# Reading substitutions in an antibody Fv designed against PC4

The target is transcriptional coactivator p15 (PC4) from Rhodobacterales. The site is mostly beta strand, together with the loops that connect the strands, and it mixes aromatic, polar and charged side chains.

Target sequence: MALITQIPKNSREEYRVTRDEFQGHDLINIRVYFASEDGEMRPDGQGASFRVSLLPDFMDALSKAEAA

Starting Fv: VH: QVQLKESGPGLVAPSQSLSITCTVSGFSLTDYDVNWIRQPPGKGLEWLGMIWDDGDAYYNSALKSRLSITKDNSKSQVFLKMNSLQTDDTARYYCARHSDEIGNFGAFAYWGQGTLVTVSA VL: DIQMTQTTSSLSASLGDRVTISCRASHDIDYKLNWYQQKPDGTLKLLIYYASLLASGVPSRFSGSGSGTDYSLTISNLEQEDVATYFCQQFKTDILTFGGGTKLEIK

Modelled complex:
């Protein structure tokens, strides 16, 4: 698993973009992490996981959403 | 409704091959992976392997030499084949699908009822 | 492979009790742990995913906690329907592994 970047959501939460090899396939995972009381960043239930092969489709969709 | 149902031979002799079919409904095999898990009587669960939506399969290394997982997307069926059966392959065999919430990361929200396979002389 | 250990194989408690079931991984699994309930008829249900997140339709009296190698499932206010065997399962590695199970009975 490689953390690609984190994007601040608010003072206690961030989006994390990771690239993971899992069972022979490469996946992109985008998931919210929050700062718990012990200072550890822990995953929230909100997220998406998809194959790297779909990344162009996701990039295209985001470009269309930006232009709307 | 997401459903999975296993169908197997019941009783098989040692050294023979096992074939189990998982018939799915409520989703397309072109959109989801399917996993196989077994449970020997009175024992815990063992993950056997999985088949991706694109047809690529991944196996538990302990069993890889004896396992084959394939599917027929048009029939909504996933097939488990295991060769060289021994009595300790006696188990309930389940197929399962992941949760939409966690995605392709091995959390199984949908399970079949399982089918008992007994390997006995 | 990562070995998952549930040292308590069976557990007896009374209705309304709070029980905690432990699960230990041989290596750090970074919250990548699920909990399942298996009813006596063999029916399996996902309870908790990612160590602490409640699966859809699961009562809030179930909760998960832990980090690193040590995780637990807590069942508050036990009900008769909670008679089951509980399994932890890691997804940190490609080979998914389960704990040996903890059988819960109500007396």
């Amino acid at each position: 698993m490689a953390l690609i970047t984190q994007i601040p959501k608010n003072s206690r939460e961030e989006y994390r973009v990771t690239r993971d090899e899992f069972q022979g396939h490469d996946l992109i995972n985008i998931r919210v992490y929050f700062a718990s009381e012990d200072g550890e960043m822990r995953p929230d239930g909100q997220g998406a996981s998809f194959r790297v092969s779909l990344l162009p489709d996701f990039m295209d969709a985001l470009s269309k959403a930006e232009a709307a | 409704q997401v459903q999975l149902k296993e169908s197997g031979p019941g009783l098989v002799a040692p050294s023979q091959s096992l074939s189990i079919t998982c018939t799915v409904s409520g989703f397309s095999l072109t959109d989801y992976d399917v996993n196989w898990i077994r449970q020997p009587p009175g024992k815990g669960l063992e993950w056997l392997g999985m088949i991706w939506d694109d047809g690529d399969a991944y196996y538990n290394s302990a069993l890889k030499s004896r396992l084959s997982i394939t599917k027929d997307n048009s029939k909504s069926q996933v097939f488990l084949k295991m060769n060289s059966l021994q009595t300790d392959d006696t188990a309930r065999y389940y197929c399962a699908r992941h949760s939409d919430e966690i995605g392709n990361f091995g959390a199984f929200a949908y399970w079949g009822q399982g089918t008992l396979v007994t390997v006995s002389a | 492979d990562i070995q998952m250990t549930q040292t308590t194989s069976s557990l007896s408690a009374s209705l309304g009790d709070r029980v905690t079931i432990s699960c230990r991984a041989s290596h750090d699994i970074d919250y990548k742990l699920n909990w399942y309930q298996q009813k006596p008829d063999g029916t399996l249900k996902l309870l908790i995913y990612y160590a602490s997140l409640l699966a859809s339709g699961v009562p809030s009296r179930f909760s998960g906690s832990g980090s690193g190698t040590d995780y637990s499932l807590t069942i508050s206010n036990l009900e008769q329907e909670d008679v089951a065997t509980y399994f932890c399962q890691q997804f940190k590695t490609d080979i998914l592994t389960f704990g040996g199970g903890t059988k819960l009975e109500i007396k």

All structures and binding effects here are computed, not measured. HC and LC mark the antibody's heavy and light chains, and residues without either label belong to the target. Numbering runs sequentially along each chain rather than following an antibody scheme. Each mutant is built on the best design so far and compared with it.

## HC D56T

The predicted effect of HC D56T is neutral, so it is not kept. In CDR-H2, HC Asp56 rests against His25, whereas threonine only grazes it. Neither this contact nor the negative charge seems to matter much.

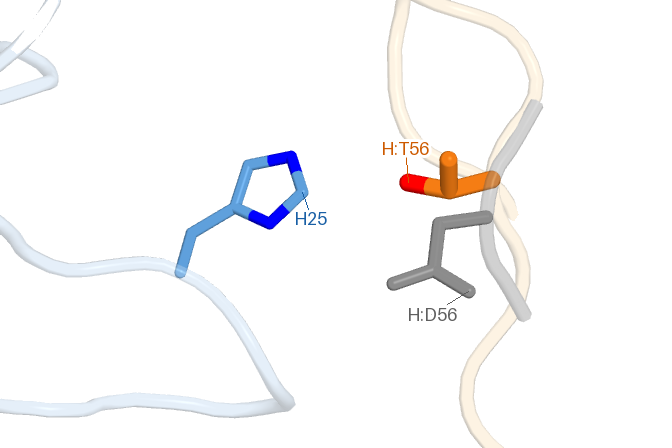
HC D56T beside His25, with the old side chain gray, the new one orange and target residues blue. Only one of the repeated predictions is pictured each time, with dashes for its possible hydrogen bonds; a bond that most other predictions lack is treated as absent in the text.

## LC K32P

LC K32P leaves predicted stability about the same and is set aside. The CDR-L1 lysine only brushes Met1, and proline makes no lasting target contact. Elsewhere, HC Ile102 gains packing on Ala48 and Ser49, while HC Trp52 loses Leu27 and HC Phe105 loses Asp20 and Asn29. These shifts may offset one another.

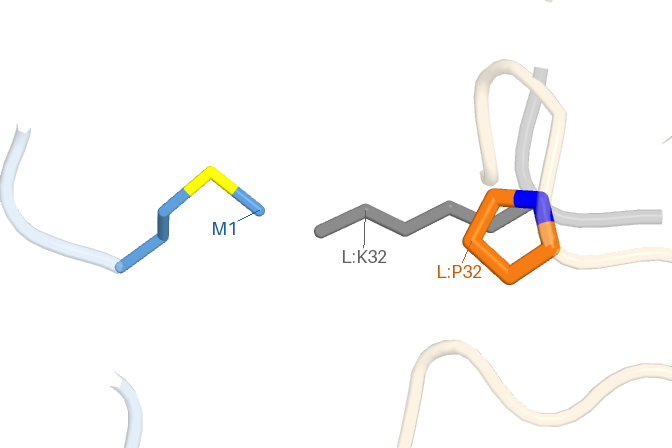
LC K32P, shown with Met1.

## LC L53K

LC L53K is predicted to stabilize the complex and is carried forward. Both leucine and lysine at this CDR-L2 position pack on Asp44 and Gly45, but with lysine, LC Tyr49 and LC Tyr50 also reach Gly45. Lysine's hydrocarbon stem can stand in for leucine, and its positive tip plausibly suits an acidic loop with exposed backbone, although no salt bridge appears.

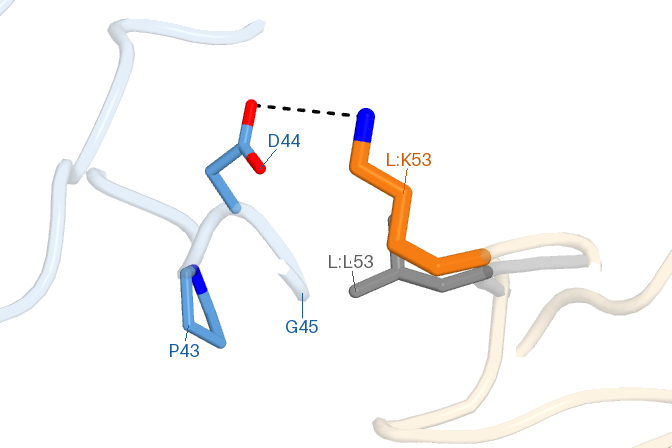
LC L53K next to Pro43, Asp44 and Gly45.

## LC Y49T

For LC Y49T the predicted effect is positive, and it joins LC L53K in the best design so far. This framework tyrosine lies against Gly45, while threonine has no stable contact with the target. In exchange, HC Ile102 in CDR-H3 packs on Ala48 and forms a backbone-to-backbone hydrogen bond with Ser49. Removing the ring may let CDR-H3 settle against that strand, so giving up one contact can benefit another.

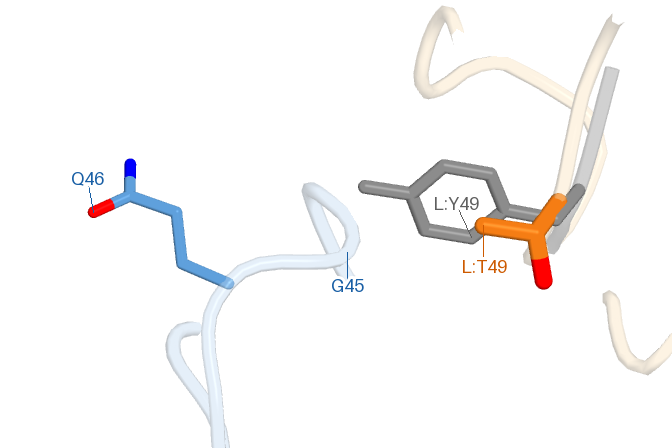
LC Y49T with Gly45 and Gln46.

## HC W52H

HC W52H is predicted to destabilize the complex severely and is dropped. In CDR-H2, HC Trp52 hydrogen-bonds to the Gln23 backbone and packs on Gln23, His25 and Arg51. The smaller histidine keeps only His25.

The neighbors suffer too: HC Trp47 leaves Gln23, and HC Asp54 loses its hydrogen bond to His25 and its packing on Arg51. New contacts from HC Asp33 to His25 and Arg51, and from HC Phe105 to His25, apparently cannot compensate.

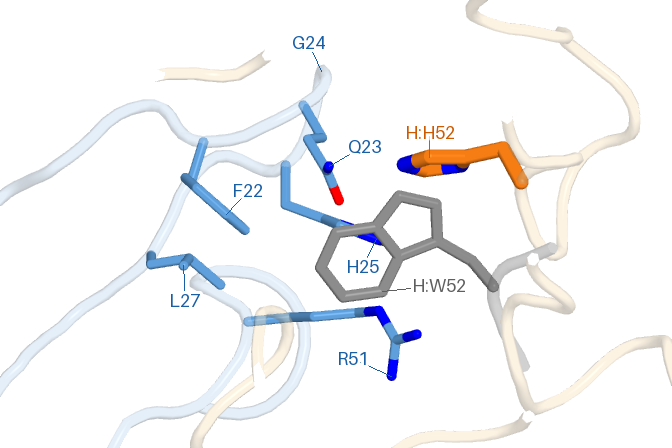
HC W52H amid target residues including Gln23, His25 and Arg51.

## HC W52L

With HC W52L, the predicted effect is strongly negative, so tryptophan stays. Leucine touches Gly24 and His25, but its side chain cannot hydrogen-bond and no longer packs on Gln23 or Arg51. HC Trp47 and HC Asp54 lose the same contacts as before, while HC Asp33 picks up His25 and HC Ile102 reaches Phe58. Hydrophobicity alone seems a poor replacement for the broad indole ring.

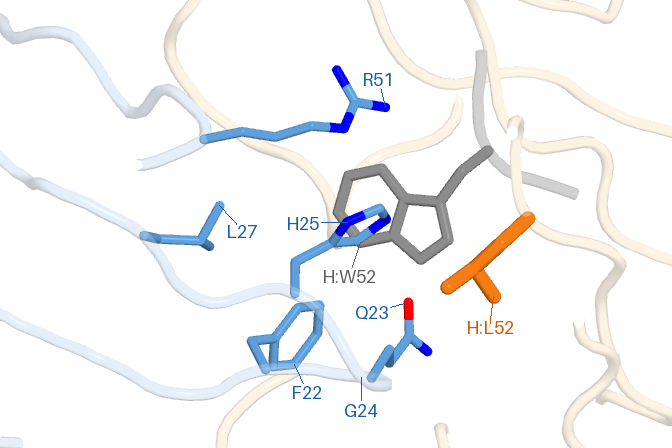
HC W52L with Gln23, Gly24, His25 and Arg51 among the surrounding residues.

## LC T93S

Predicted stability hardly moves with LC T93S, which is not adopted. Either residue at this CDR-L3 position only skims Phe22, so the methyl group probably contributes little. A new hydrogen bond from LC Tyr31 to Glu40 brings no clear benefit.

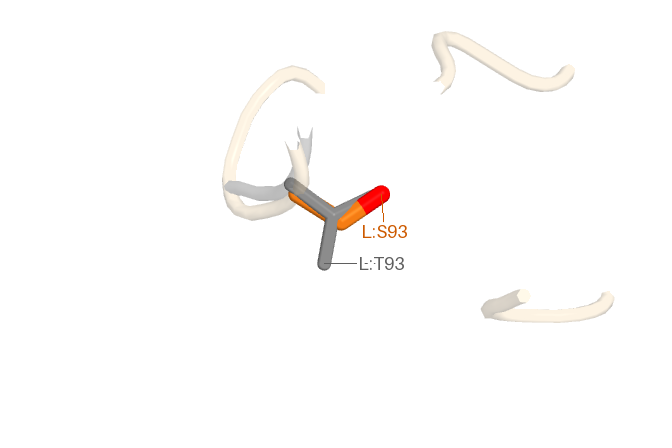
LC T93S, with no target residue near enough to draw.

## LC Y31F

LC Y31F has a neutral predicted effect, and the best design so far stands. In CDR-L1, phenylalanine packs on Arg42 and Pro43 just as tyrosine does, which suggests the hydroxyl is dispensable.

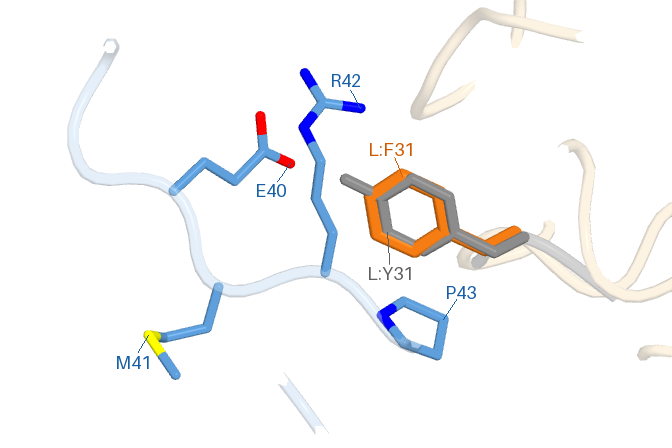
LC Y31F near Glu40, Met41, Arg42 and Pro43.

## LC D94L

The predicted effect of LC D94L is sharply negative, and it is discarded. LC Asp94 in CDR-L3 packs on Gln23 and hydrogen-bonds with it, involving backbone atoms on both sides. The mutant cannot be placed reliably on the target, so its contacts are unknown. A greasy, branched side chain may disrupt this polar fit or the loop shape that supports it.

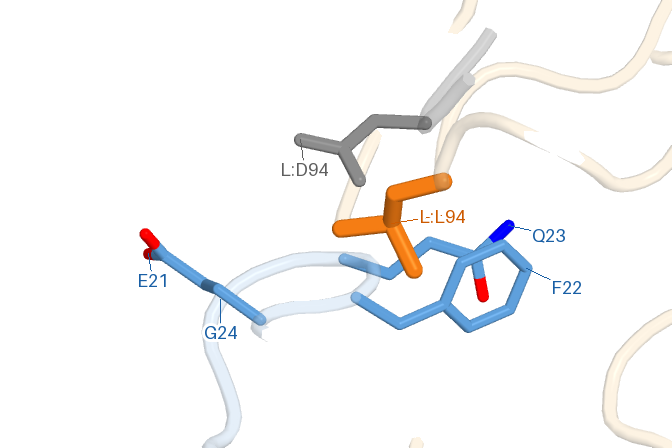
LC D94L laid onto the earlier design's pose, beside Glu21, Phe22, Gln23 and Gly24.

## HC F105L

HC F105L is predicted to destabilize the complex and is left out. The CDR-H3 phenylalanine spans Phe22, Leu27 and Ser49, but leucine reaches only Leu27. The HC Gly103 backbone gains a hydrogen bond to Arg31, yet this largely hydrophobic patch appears to need the ring's wider coverage.

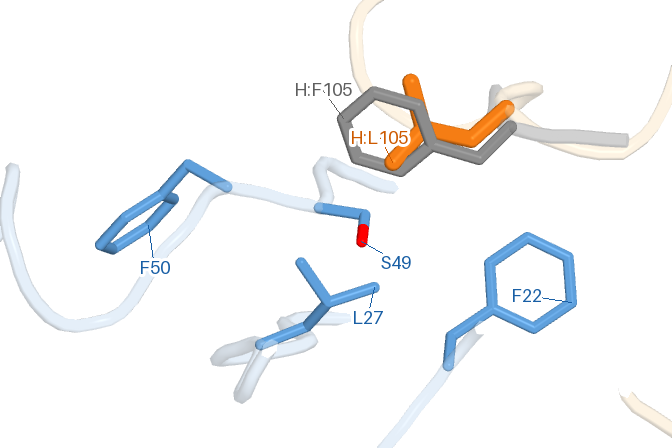
HC F105L facing Phe22, Leu27, Ser49 and Phe50.

## LC K53L

Restoring leucine with LC K53L has a negative predicted effect, so lysine remains. At this stage lysine packs only on Gly45. Leucine touches Asp44 as well, but LC Tyr50 loses Gly45. Both directions of the swap link lysine to that LC Tyr50 contact, and the preference holds with LC Y49T present.

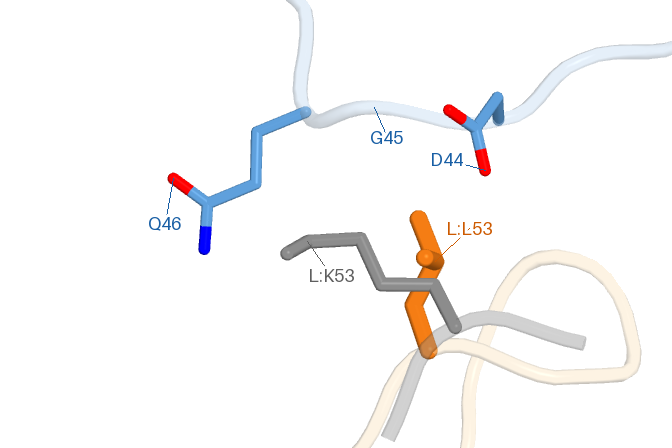
LC K53L alongside Asp44, Gly45 and Gln46.

## HC W52Y

HC W52Y is predicted to destabilize the complex greatly and is not retained. Tyrosine preserves the hydrogen bond to the Gln23 backbone and the packing on Gln23 and His25, and LC Phe91 gains Phe22. However, position 52 again loses Arg51, and HC Trp47 and HC Asp54 shed the same contacts as with histidine and leucine.

The hydrogen bond is therefore not sufficient. All three substitutions point to tryptophan's reach toward Arg51 and its support of neighboring residues as the likely advantage.

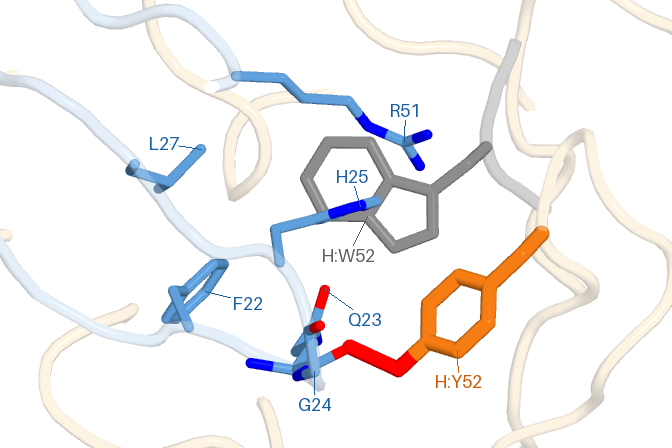
HC W52Y, with nearby residues including Gln23, His25 and Arg51.

## LC S52G

No appreciable change is predicted for LC S52G, so serine stays. This CDR-L2 residue makes only glancing contact with Pro43, and glycine makes none that persists. There seems to be little to lose.

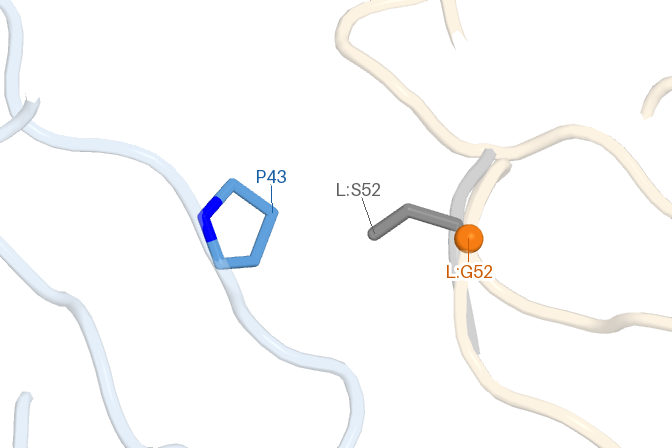
LC S52G near Pro43.

## LC Y31M

LC Y31M gives a positive predicted effect and is added to the best design so far. Methionine keeps the packing on Arg42 and Pro43. Around it, LC Asp28 and LC Asp30 form new salt bridges to Arg42, and LC Asp30 also packs on Pro43. Since phenylalanine makes no difference, removing the hydroxyl is unlikely to be the reason. More probably, the slimmer, flexible chain lets the aspartates approach the arginine.

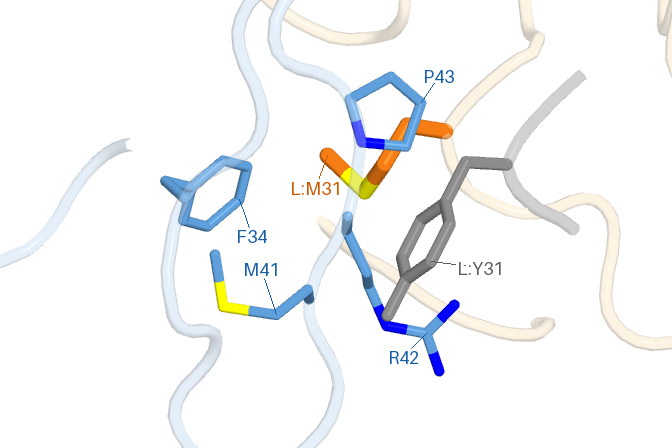
LC Y31M with Phe34, Met41, Arg42 and Pro43.

## LC Y50R

LC Y50R has a large negative predicted effect and goes no further. In CDR-L2, LC Tyr50 hydrogen-bonds to Arg31 and packs on Arg31, Pro43, Asp44 and Gly45. Arginine retains only the packing on Arg31 and Gly45, and puts its positive charge close to that of Arg31. HC Gly103 gains a backbone hydrogen bond with Ser49, while HC Asp54 loses packing on Arg51. Charge repulsion and the missing ring probably both contribute.

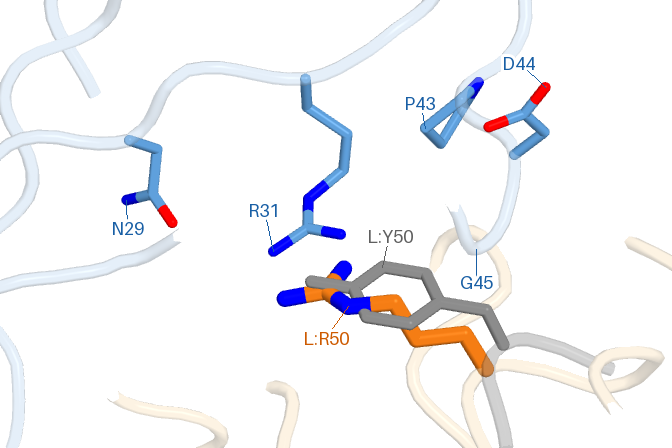
LC Y50R by Asn29, Arg31, Pro43, Asp44 and Gly45.

## HC Y58N

The complex is predicted to be destabilized by HC Y58N, so tyrosine is kept. The CDR-H2 ring covers Gln23 and Gly24. Asparagine still touches Gln23 and adds a hydrogen bond to its backbone, but gives up Gly24. HC Trp47 also loses Gln23, and HC Asp54 stops packing on Arg51. Covering this turn seems to be worth more than the added bond.

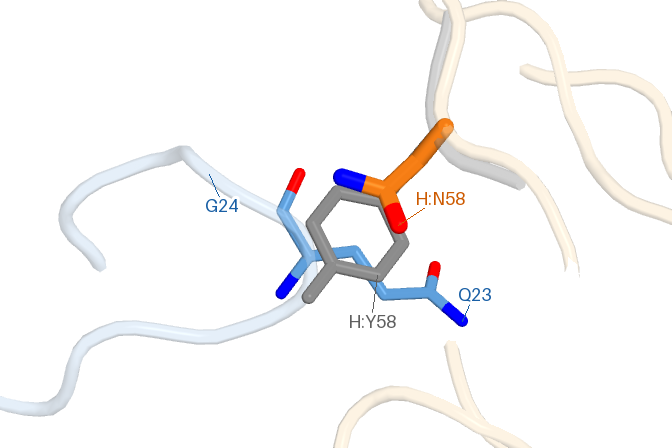
HC Y58N beside Gln23 and Gly24.

## The resulting design

The best design overall carries LC L53K, LC Y49T and LC Y31M. It is predicted to bind far better than the starting Fv, and its interface is modelled with confidence.

Its sequence is: VH: QVQLKESGPGLVAPSQSLSITCTVSGFSLTDYDVNWIRQPPGKGLEWLGMIWDDGDAYYNSALKSRLSITKDNSKSQVFLKMNSLQTDDTARYYCARHSDEIGNFGAFAYWGQGTLVTVSA VL: DIQMTQTTSSLSASLGDRVTISCRASHDIDMKLNWYQQKPDGTLKLLITYASKLASGVPSRFSGSGSGTDYSLTISNLEQEDVATYFCQQFKTDILTFGGGTKLEIK

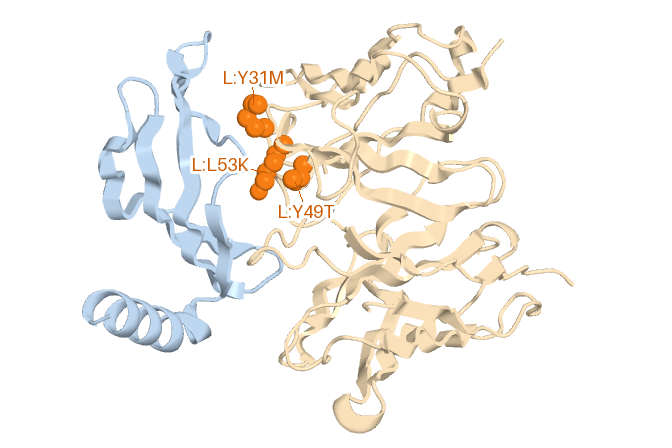
The whole final complex, with the target pale blue, the binder pale orange and side chains that differ from the start as orange spheres.

## What this target wants from a binder

Around Phe22 to His25, the predictions favor broad aromatic side chains supported by polar contacts. That means tryptophan at HC 52, reaching to Arg51, tyrosine at HC 58 over the turn, phenylalanine at HC 105 across Phe22 and Leu27, and aspartate at LC 94 against Gln23. In the model, acidic residues meet two target arginines: HC Asp53 and HC Asp54 pair with Arg51, and LC Asp28 and LC Asp30 with Arg42.

Along Arg42 to Gly45, the predictions favor flexible methionine at LC 31, lysine at LC 53 and tyrosine at LC 50, which also engages Arg31. The smaller threonine at LC 49 seems to help CDR-H3 meet the Ser49 backbone. HC 56, LC 32, LC 52 and LC 93 tolerate the substitutions tried without gaining from them.

The predictions argue against shrinking the HC aromatics at 52, 58 and 105, putting leucine at LC 53 or LC 94, or placing a positive charge at LC 50 beside Arg31.